User: How can a nanobody hold a protein surface where greasy side chains lie among charged and polar ones? The target is a Bacillota ribosomal protein of the L7Ae/L30e/S12e/Gadd45 family.

Target sequence: MSLEMLKTAKKIVGVKQVTKAVEKDLVQVVYIAQDAEQRLIEPLRTLCIRKKTAIEMTLTMTELGKTCGIEVGAAAVAALK

Starting nanobody: QVQLVESGGGLVQPGGSLRLSCVASGFTFSSNGNGAMGWFRQAPGKEREGLSLIFLRSGGSTSYSDSVKGRFTISRDNAKNTVYLQMNSLKPEDTAVYYCVANLLERGIFPEYWGQGTQVTVSS

Co-folded model of the target and the binder:
Amino acid sequence: MSLEMLKTAKKIVGVKQVTKAVEKDLVQVVYIAQDAEQRLIEPLRTLCIRKKTAIEMTLTMTELGKTCGIEVGAAAVAALK
Amino acid sequence: QVQLVESGGGLVQPGGSLRLSCVASGFTFSSNGNGAMGWFRQAPGKEREGLSLIFLRSGGSTSYSDSVKGRFTISRDNAKNTVYLQMNSLKPEDTAVYYCVANLLERGIFPEYWGQGTQVTVSS
């Protein structure tokens, strides 16, 4: 999903909140920033693999932050079902 | 290969309605449940604006930008491989070229396909 399409989608921001949504099967796809700290995102990545939730890793923290209207970056964003 | 063909644009008076159609070929909605389709528009001298999104999964959710929420409705017909945009209460500010867009989510790749666009003109 491109940056522009993600701006329109219903979204959750943040590794903790995304993790909770994935556990509840609420997530269509998880975006993990390609430049995020690996130790921060590793548990989420493992969860997504176990739950068979799609992962996209082609966007940076800055790009993900822009989809949510924030100037700071985001390490993870989830597009909701 | 993948092609998106928009239709249904034209000239309409303020307050009027139009229904845009986007016929997709080269893939089927039913076999691309991780994918999404949407509508964008671009007015002369303005940035491209995302309007609406529909996920292709069974029961896939829809979403809308604030500029069109309540006036525009996205829908689809899997049998016709077609996505629609119902546009009600049209305003002169809705004048733009409208594009159909598909994102087919594949293993770590997110290709994006665009139609050629259909002109919508809202003028008294």
């Amino acid at each position: 999903m491109s940056l522009e399409m993600l701006k329109t989608a219903k979204k959750i921001v943040g590794v903790k909140q995304v993790t909770k949504a994935v556990e509840k099967d609420l997530v269509q796809v998880v975006y993990i920033a390609q430049d995020a700290e690996q130790r921060l995102i590793e548990p989420l990545r493992t969860l997504c693999i176990r739950k068979k939730t799609a992962i996209e890793m082609t966007l940076t923290m800055t790009e993900l932050g822009k989809t949510c209207g924030i100037e700071v970056g985001a390490a993870a964003v989830a597009a909701l079902k | 290969q993948v092609q998106l063909v928009e239709s249904g644009g034209g000239l309409v008076q303020p307050g009027g309605s139009l229904r845009l159609s986007c016929v997709a070929s080269g893939f089927t909605f039913s076999s691309n449940g991780n994918g999404a389709m949407g509508w964008f528009r671009q007015a002369p001298g303005k940035e491209r604006e995302g309007l609406s999104l529909i996920f292709l999964r069974s029961g896939g959710s829809t979403s809308y930008s604030d500029s069109v929420k309540g006036r525009f409705t996205i829908s689809r017909d899997n049998a016709k491989n077609t996505v629609y945009l119902q546009m009600n209460s049209l305003k002169p500010e809705d004048t733009a070229v409208y594009y159909c867009v598909a994102n087919l989510l594949e293993r770590g790749i997110f290709p994006e396909y665009w139609g050629q666009g259909t002109q919508v003109t809202v003028s008294s």

Advisor: It has to cover nonpolar atoms while finding partners for any polar groups it takes out of water. Every structure and outcome here comes from computation, and none from measurement. Numbering is sequential along each chain rather than following an antibody scheme. Each step edits the current lead, the best nanobody so far.

User: What does L53I do in CDR2?

Advisor: Predicted affinity decreases. Isoleucine moves the side chain's branch nearer the backbone, but neither version is placed reliably on the target, so contacts cannot explain the loss. The edit is dropped.

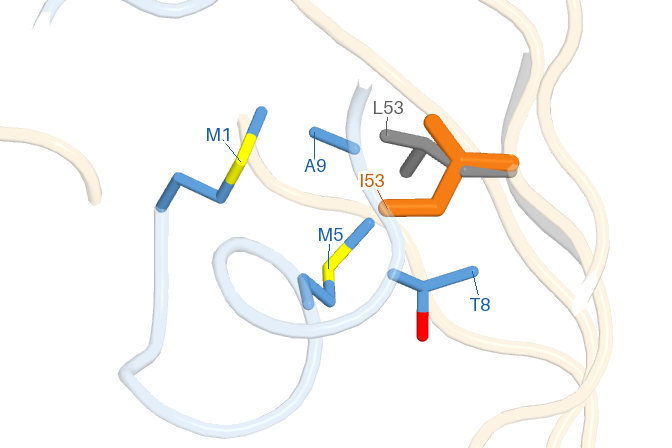
L53I beside target M1, M5, T8 and A9, with the old side chain gray, the new one orange and target residues blue. Here and below, any dashes link polar atoms that lie close in one sampled model; the text goes by what most predictions agree on, which may be fewer bonds.

User: And F55V in CDR2 with L105W in CDR3?

Advisor: The pair is predicted to impair binding. One loop loses an aromatic ring and the other gains a large one. No dependable complex emerges and the two effects cannot be separated, so the starting design stays.

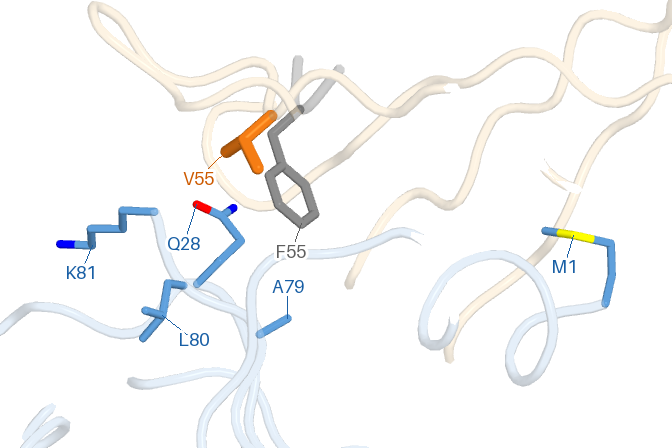
F55V with target M1, Q28, A79, L80 and K81.

User: What about S61T in CDR2 with N103D in CDR3?

Advisor: The predicted effect is negative. These edits add a methyl group and a negative charge, but there is still no trustworthy structure to interpret. Neither is kept.

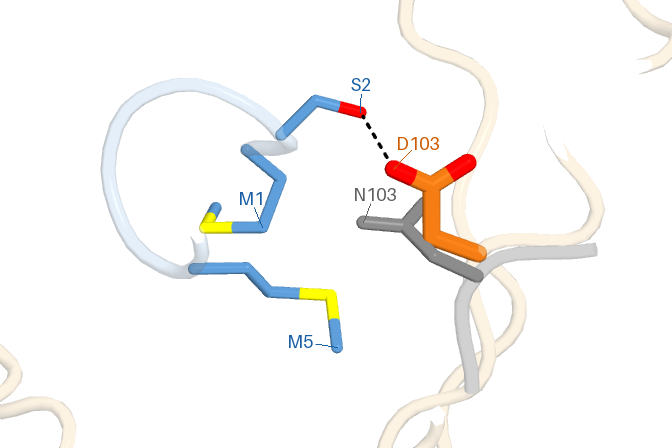
N103D near target M1, S2 and M5.

User: What happens with N103S?

Advisor: Predicted affinity increases greatly, and this becomes the current lead. A well-defined complex appears, in which binder S103 hydrogen-bonds to the backbone of target M1 and rests against target M1 and M5. Serine may fit a tight space at the target's N-terminus that the longer asparagine cannot.

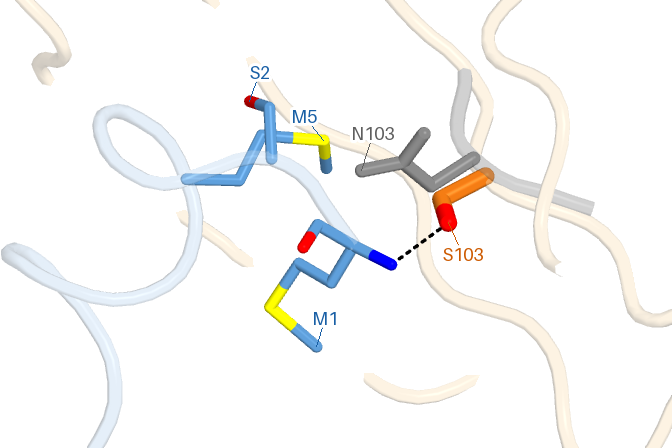
N103S near target M1, S2 and M5.

User: How about G33P in CDR1 with E112D in CDR3?

Advisor: Together they are predicted to impair binding severely, and are set aside. In the current lead, the backbone of G33 hydrogen-bonds to target Q28, while E112 hydrogen-bonds to target S2, including its backbone, and touches target M5. The variant has no reliable placement, and either edit could be responsible.

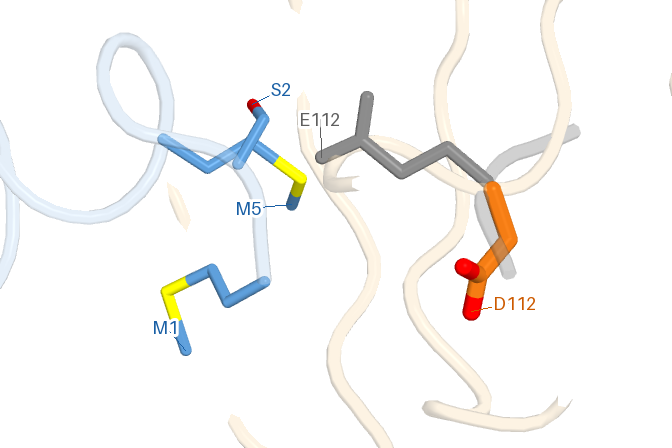
E112D overlaid on the earlier design's pose, with target M1, S2 and M5.

User: What does S61W do?

Advisor: Predicted affinity is essentially unchanged. Binder S61 hydrogen-bonds to the backbone of target L80 and K81. With tryptophan the nanobody docks differently, and W61 lies against target E42 and P43, bonding to E42 through its own backbone. The new arrangement brings no advantage, so serine stays.

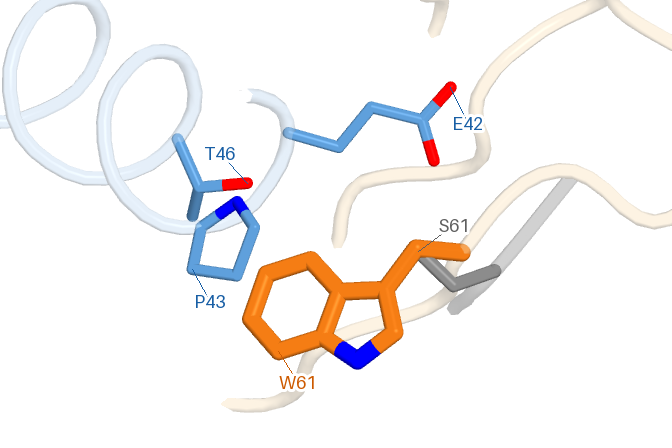
S61W with the old binder laid onto the new pose, beside target E42, P43 and T46.

User: And E112D alone?

Advisor: The predicted effect is strongly negative, so E112 stays. This edit is enough by itself to leave the complex undefined. Aspartate keeps the charge but is one methylene shorter, which suggests that the binder needs glutamate's reach to bond with the start of the target chain.

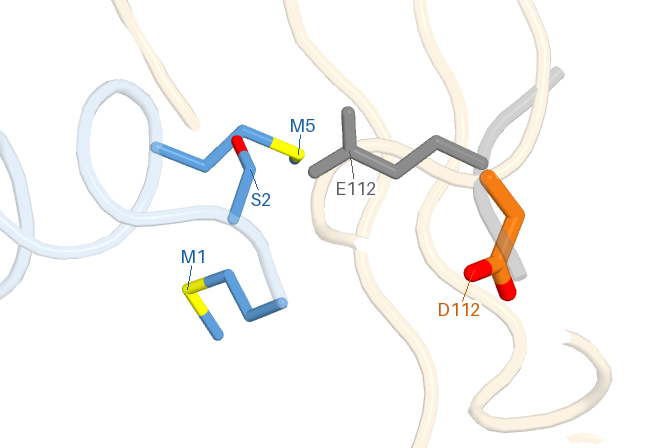
E112D superimposed on the earlier pose, beside target M1, S2 and M5.

User: What about F110Y in CDR3?

Advisor: It is predicted to impair binding. Either ring lies against target V29 and E56, and binder L53 even gains contact with target M5, so the contacts do not explain the decline. The added hydroxyl may be costly to remove from water. Phenylalanine is retained.

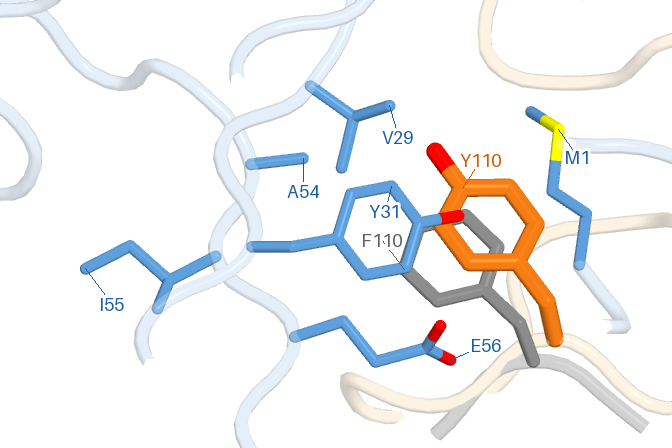
F110Y among target M1, V29, Y31, A54, I55 and E56.

User: How does R57Y in CDR2 fare?

Advisor: Predicted affinity decreases sharply. Binder R57 hydrogen-bonds to target Q28 and lies along Q28 and K81. Tyrosine removes a positive charge close to that lysine, yet the variant finds no convincing position. Arginine's reach and hydrogen bonding probably outweigh the repulsion, and it stays.

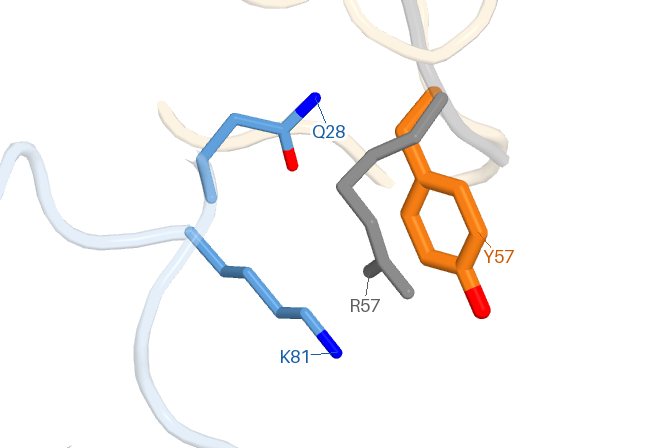
R57Y beside target Q28 and K81.

User: What does S103A do?

Advisor: The predicted effect is negative, and serine remains. Alanine still touches target M5 but loses both the packing and the backbone hydrogen bond with target M1. New contacts from binder L53 to target M5 and binder F110 to target M1 do not compensate. Small size alone seems insufficient here, with the hydroxyl contributing too.

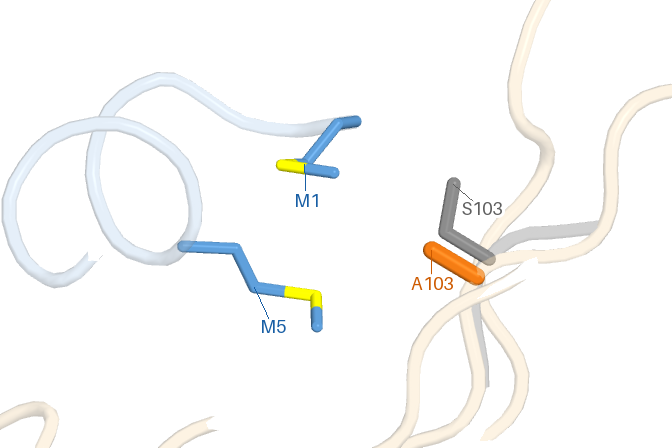
S103A with target M1 and M5.

User: And S61Q together with E112D?

Advisor: Predicted affinity decreases steeply, and the current lead stands. Its bonds from S61 to target L80 and K81, and from E112 to target S2, give way to an uncertain complex. Since E112D alone does similar damage, this step says little about glutamine.

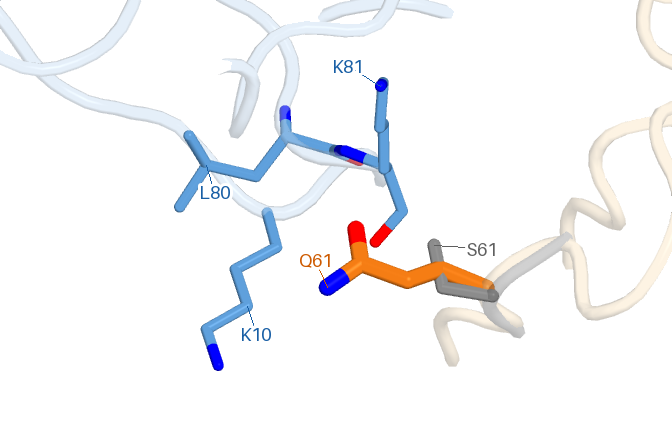
S61Q laid onto the earlier pose, with target K10, L80 and K81.

User: What about F55W?

Advisor: The predicted effect is neutral. Binder F55 touches target M1 and Q28; tryptophan also reaches target A79 and K81 and hydrogen-bonds to the L80 backbone. However, binder S61 loses its own bond to that backbone, and binder L53 shifts from target A9 to M5. Gains and losses appear to cancel, so F55 stays.

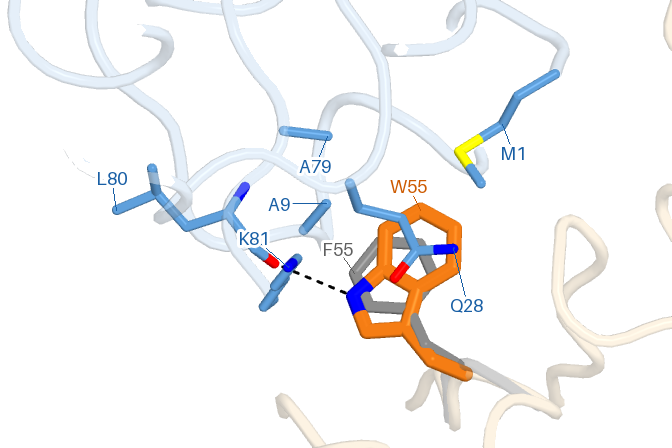
F55W among target M1, A9, Q28, A79, L80 and K81.

User: What happens when G33P is paired with S61Q?

Advisor: They are predicted to improve binding, and both join N103S in the current lead. Binder P33 keeps the backbone bond to target Q28. Binder Q61 still bonds to the backbone of target L80, exchanges the K81 backbone for that of K10, and nestles against A9 and K10. Elsewhere, binder F55 reaches target A79 and binder S63 gains a hydrogen bond to target T8.

Glutamine may bridge two target segments while proline stiffens CDR1, but neither edit is isolated. Their earlier losses probably reflect the accompanying E112D.

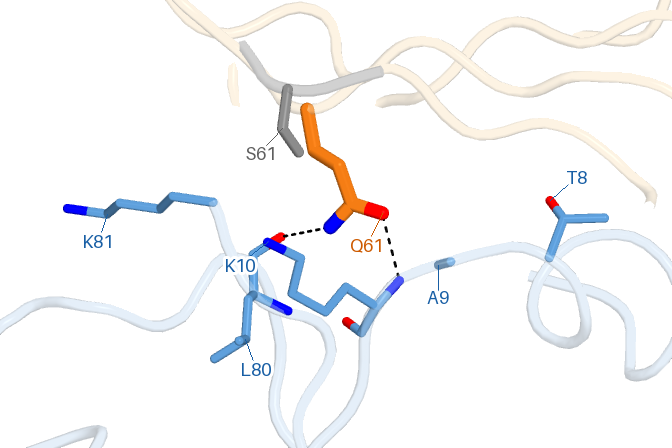
S61Q beside target T8, A9, K10, L80 and K81.

User: How about R57Y with G108M in CDR3?

Advisor: The predicted effect is strongly negative, and both are discarded. Beforehand, binder R57 bonds to target Q28 and binder G108 only grazes target I55 and E56; afterwards, the docking is unresolved. R57Y is already damaging alone, so all this shows about methionine is that it offers no rescue.

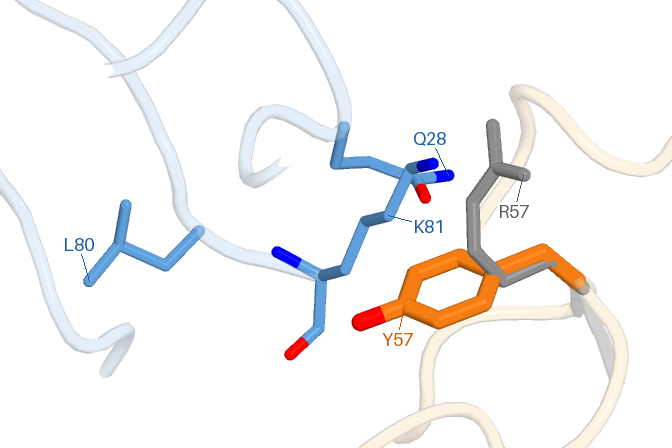
R57Y overlaid on the earlier pose, with target Q28, L80 and K81.

User: What does Q61E do?

Advisor: It is predicted to impair binding greatly, so Q61 stays. Nearby target lysines might seem to invite an acid, yet no reliable complex remains. Glutamine's bonds go to the backbone of target K10 and L80. Its amide can donate hydrogen bonds to carbonyl oxygens, whereas charged glutamate cannot, which plausibly accounts for the loss.

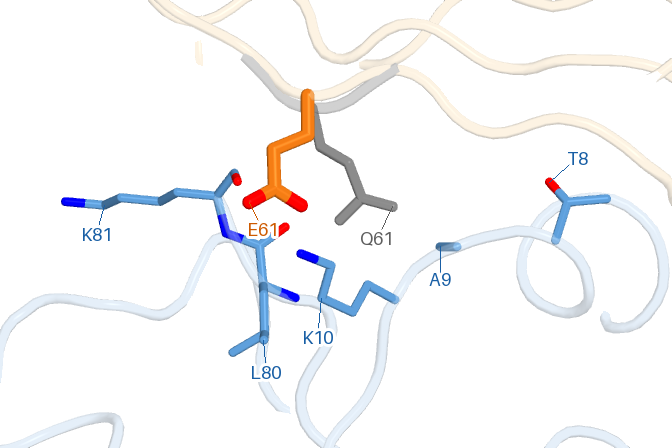
Q61E superimposed on the earlier pose, near target T8, A9, K10, L80 and K81.

User: And L53F?

Advisor: Predicted affinity increases, making this the current lead. Leucine touches target A9, whereas phenylalanine lies against target M1, E4 and M5. Its neighbors rearrange: binder F40 moves from target M5 to M1, binder F55 does the reverse, and binder V101 gains target M1. Binder S63 loses its bond to the backbone of target T8. A broad ring probably covers the flexible methionines better than leucine or isoleucine can.

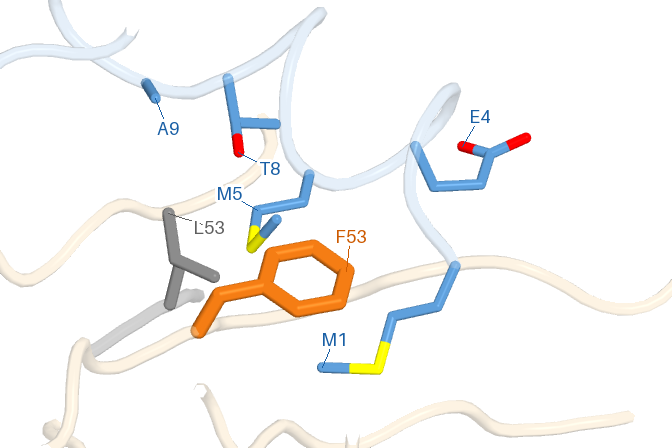
L53F with target M1, E4, M5, T8 and A9.

User: What about G38A in CDR1 with V101T in CDR3?

Advisor: Predicted affinity decreases drastically, and neither is kept. In the current lead, G38 just brushes target M1 and V101 presses against it; the variant cannot be placed with confidence. Alanine might crowd the methionine, or threonine might put a hydroxyl against its greasy side chain, but this step cannot tell which.

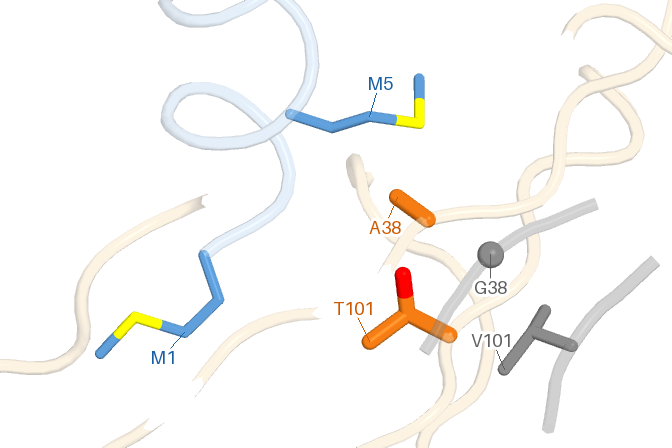
G38A and V101T beside target M1 and M5.

User: Which design is best overall?

Advisor: The one carrying G33P, L53F, S61Q and N103S. Its predicted affinity is far above the starting design's, and its interface is modelled with confidence.

Final nanobody: QVQLVESGGGLVQPGGSLRLSCVASGFTFSSNPNGAMGWFRQAPGKEREGLSFIFLRSGGQTSYSDSVKGRFTISRDNAKNTVYLQMNSLKPEDTAVYYCVASLLERGIFPEYWGQGTQVTVSS

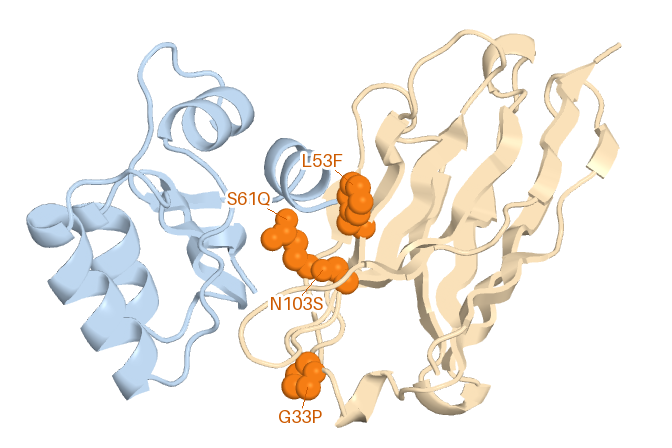
The whole final complex, with the target pale blue, the binder pale orange and side chains that differ from the start as orange spheres.

User: So what does this target want from a binder?

Advisor: The predictions favor a largely hydrophobic cradle for target M1 and M5, built from binder A36, F40, F53, F55 and V101, with a ring preferred at 53. Beside it they favor a small serine at 103 and a long acid at 112. In the final model both touch target M1, although the hydrogen bond to its backbone now comes from E112 rather than S103.

Around that core they favor long hydrogen-bond donors: binder R57 for target Q28, and binder Q61 for the backbone of target K10 and L80. Q61 is favored together with P33, whose backbone also meets target Q28. Binder S63 bonds to target T8, and binder F110 covers target V29 and E56.

The predictions argue against shortening E112, an acid at 61, tyrosine at 57 or 110, asparagine or alanine at 103, and G38A combined with V101T. Tryptophan at 55 or 61 adds bulk with no predicted gain.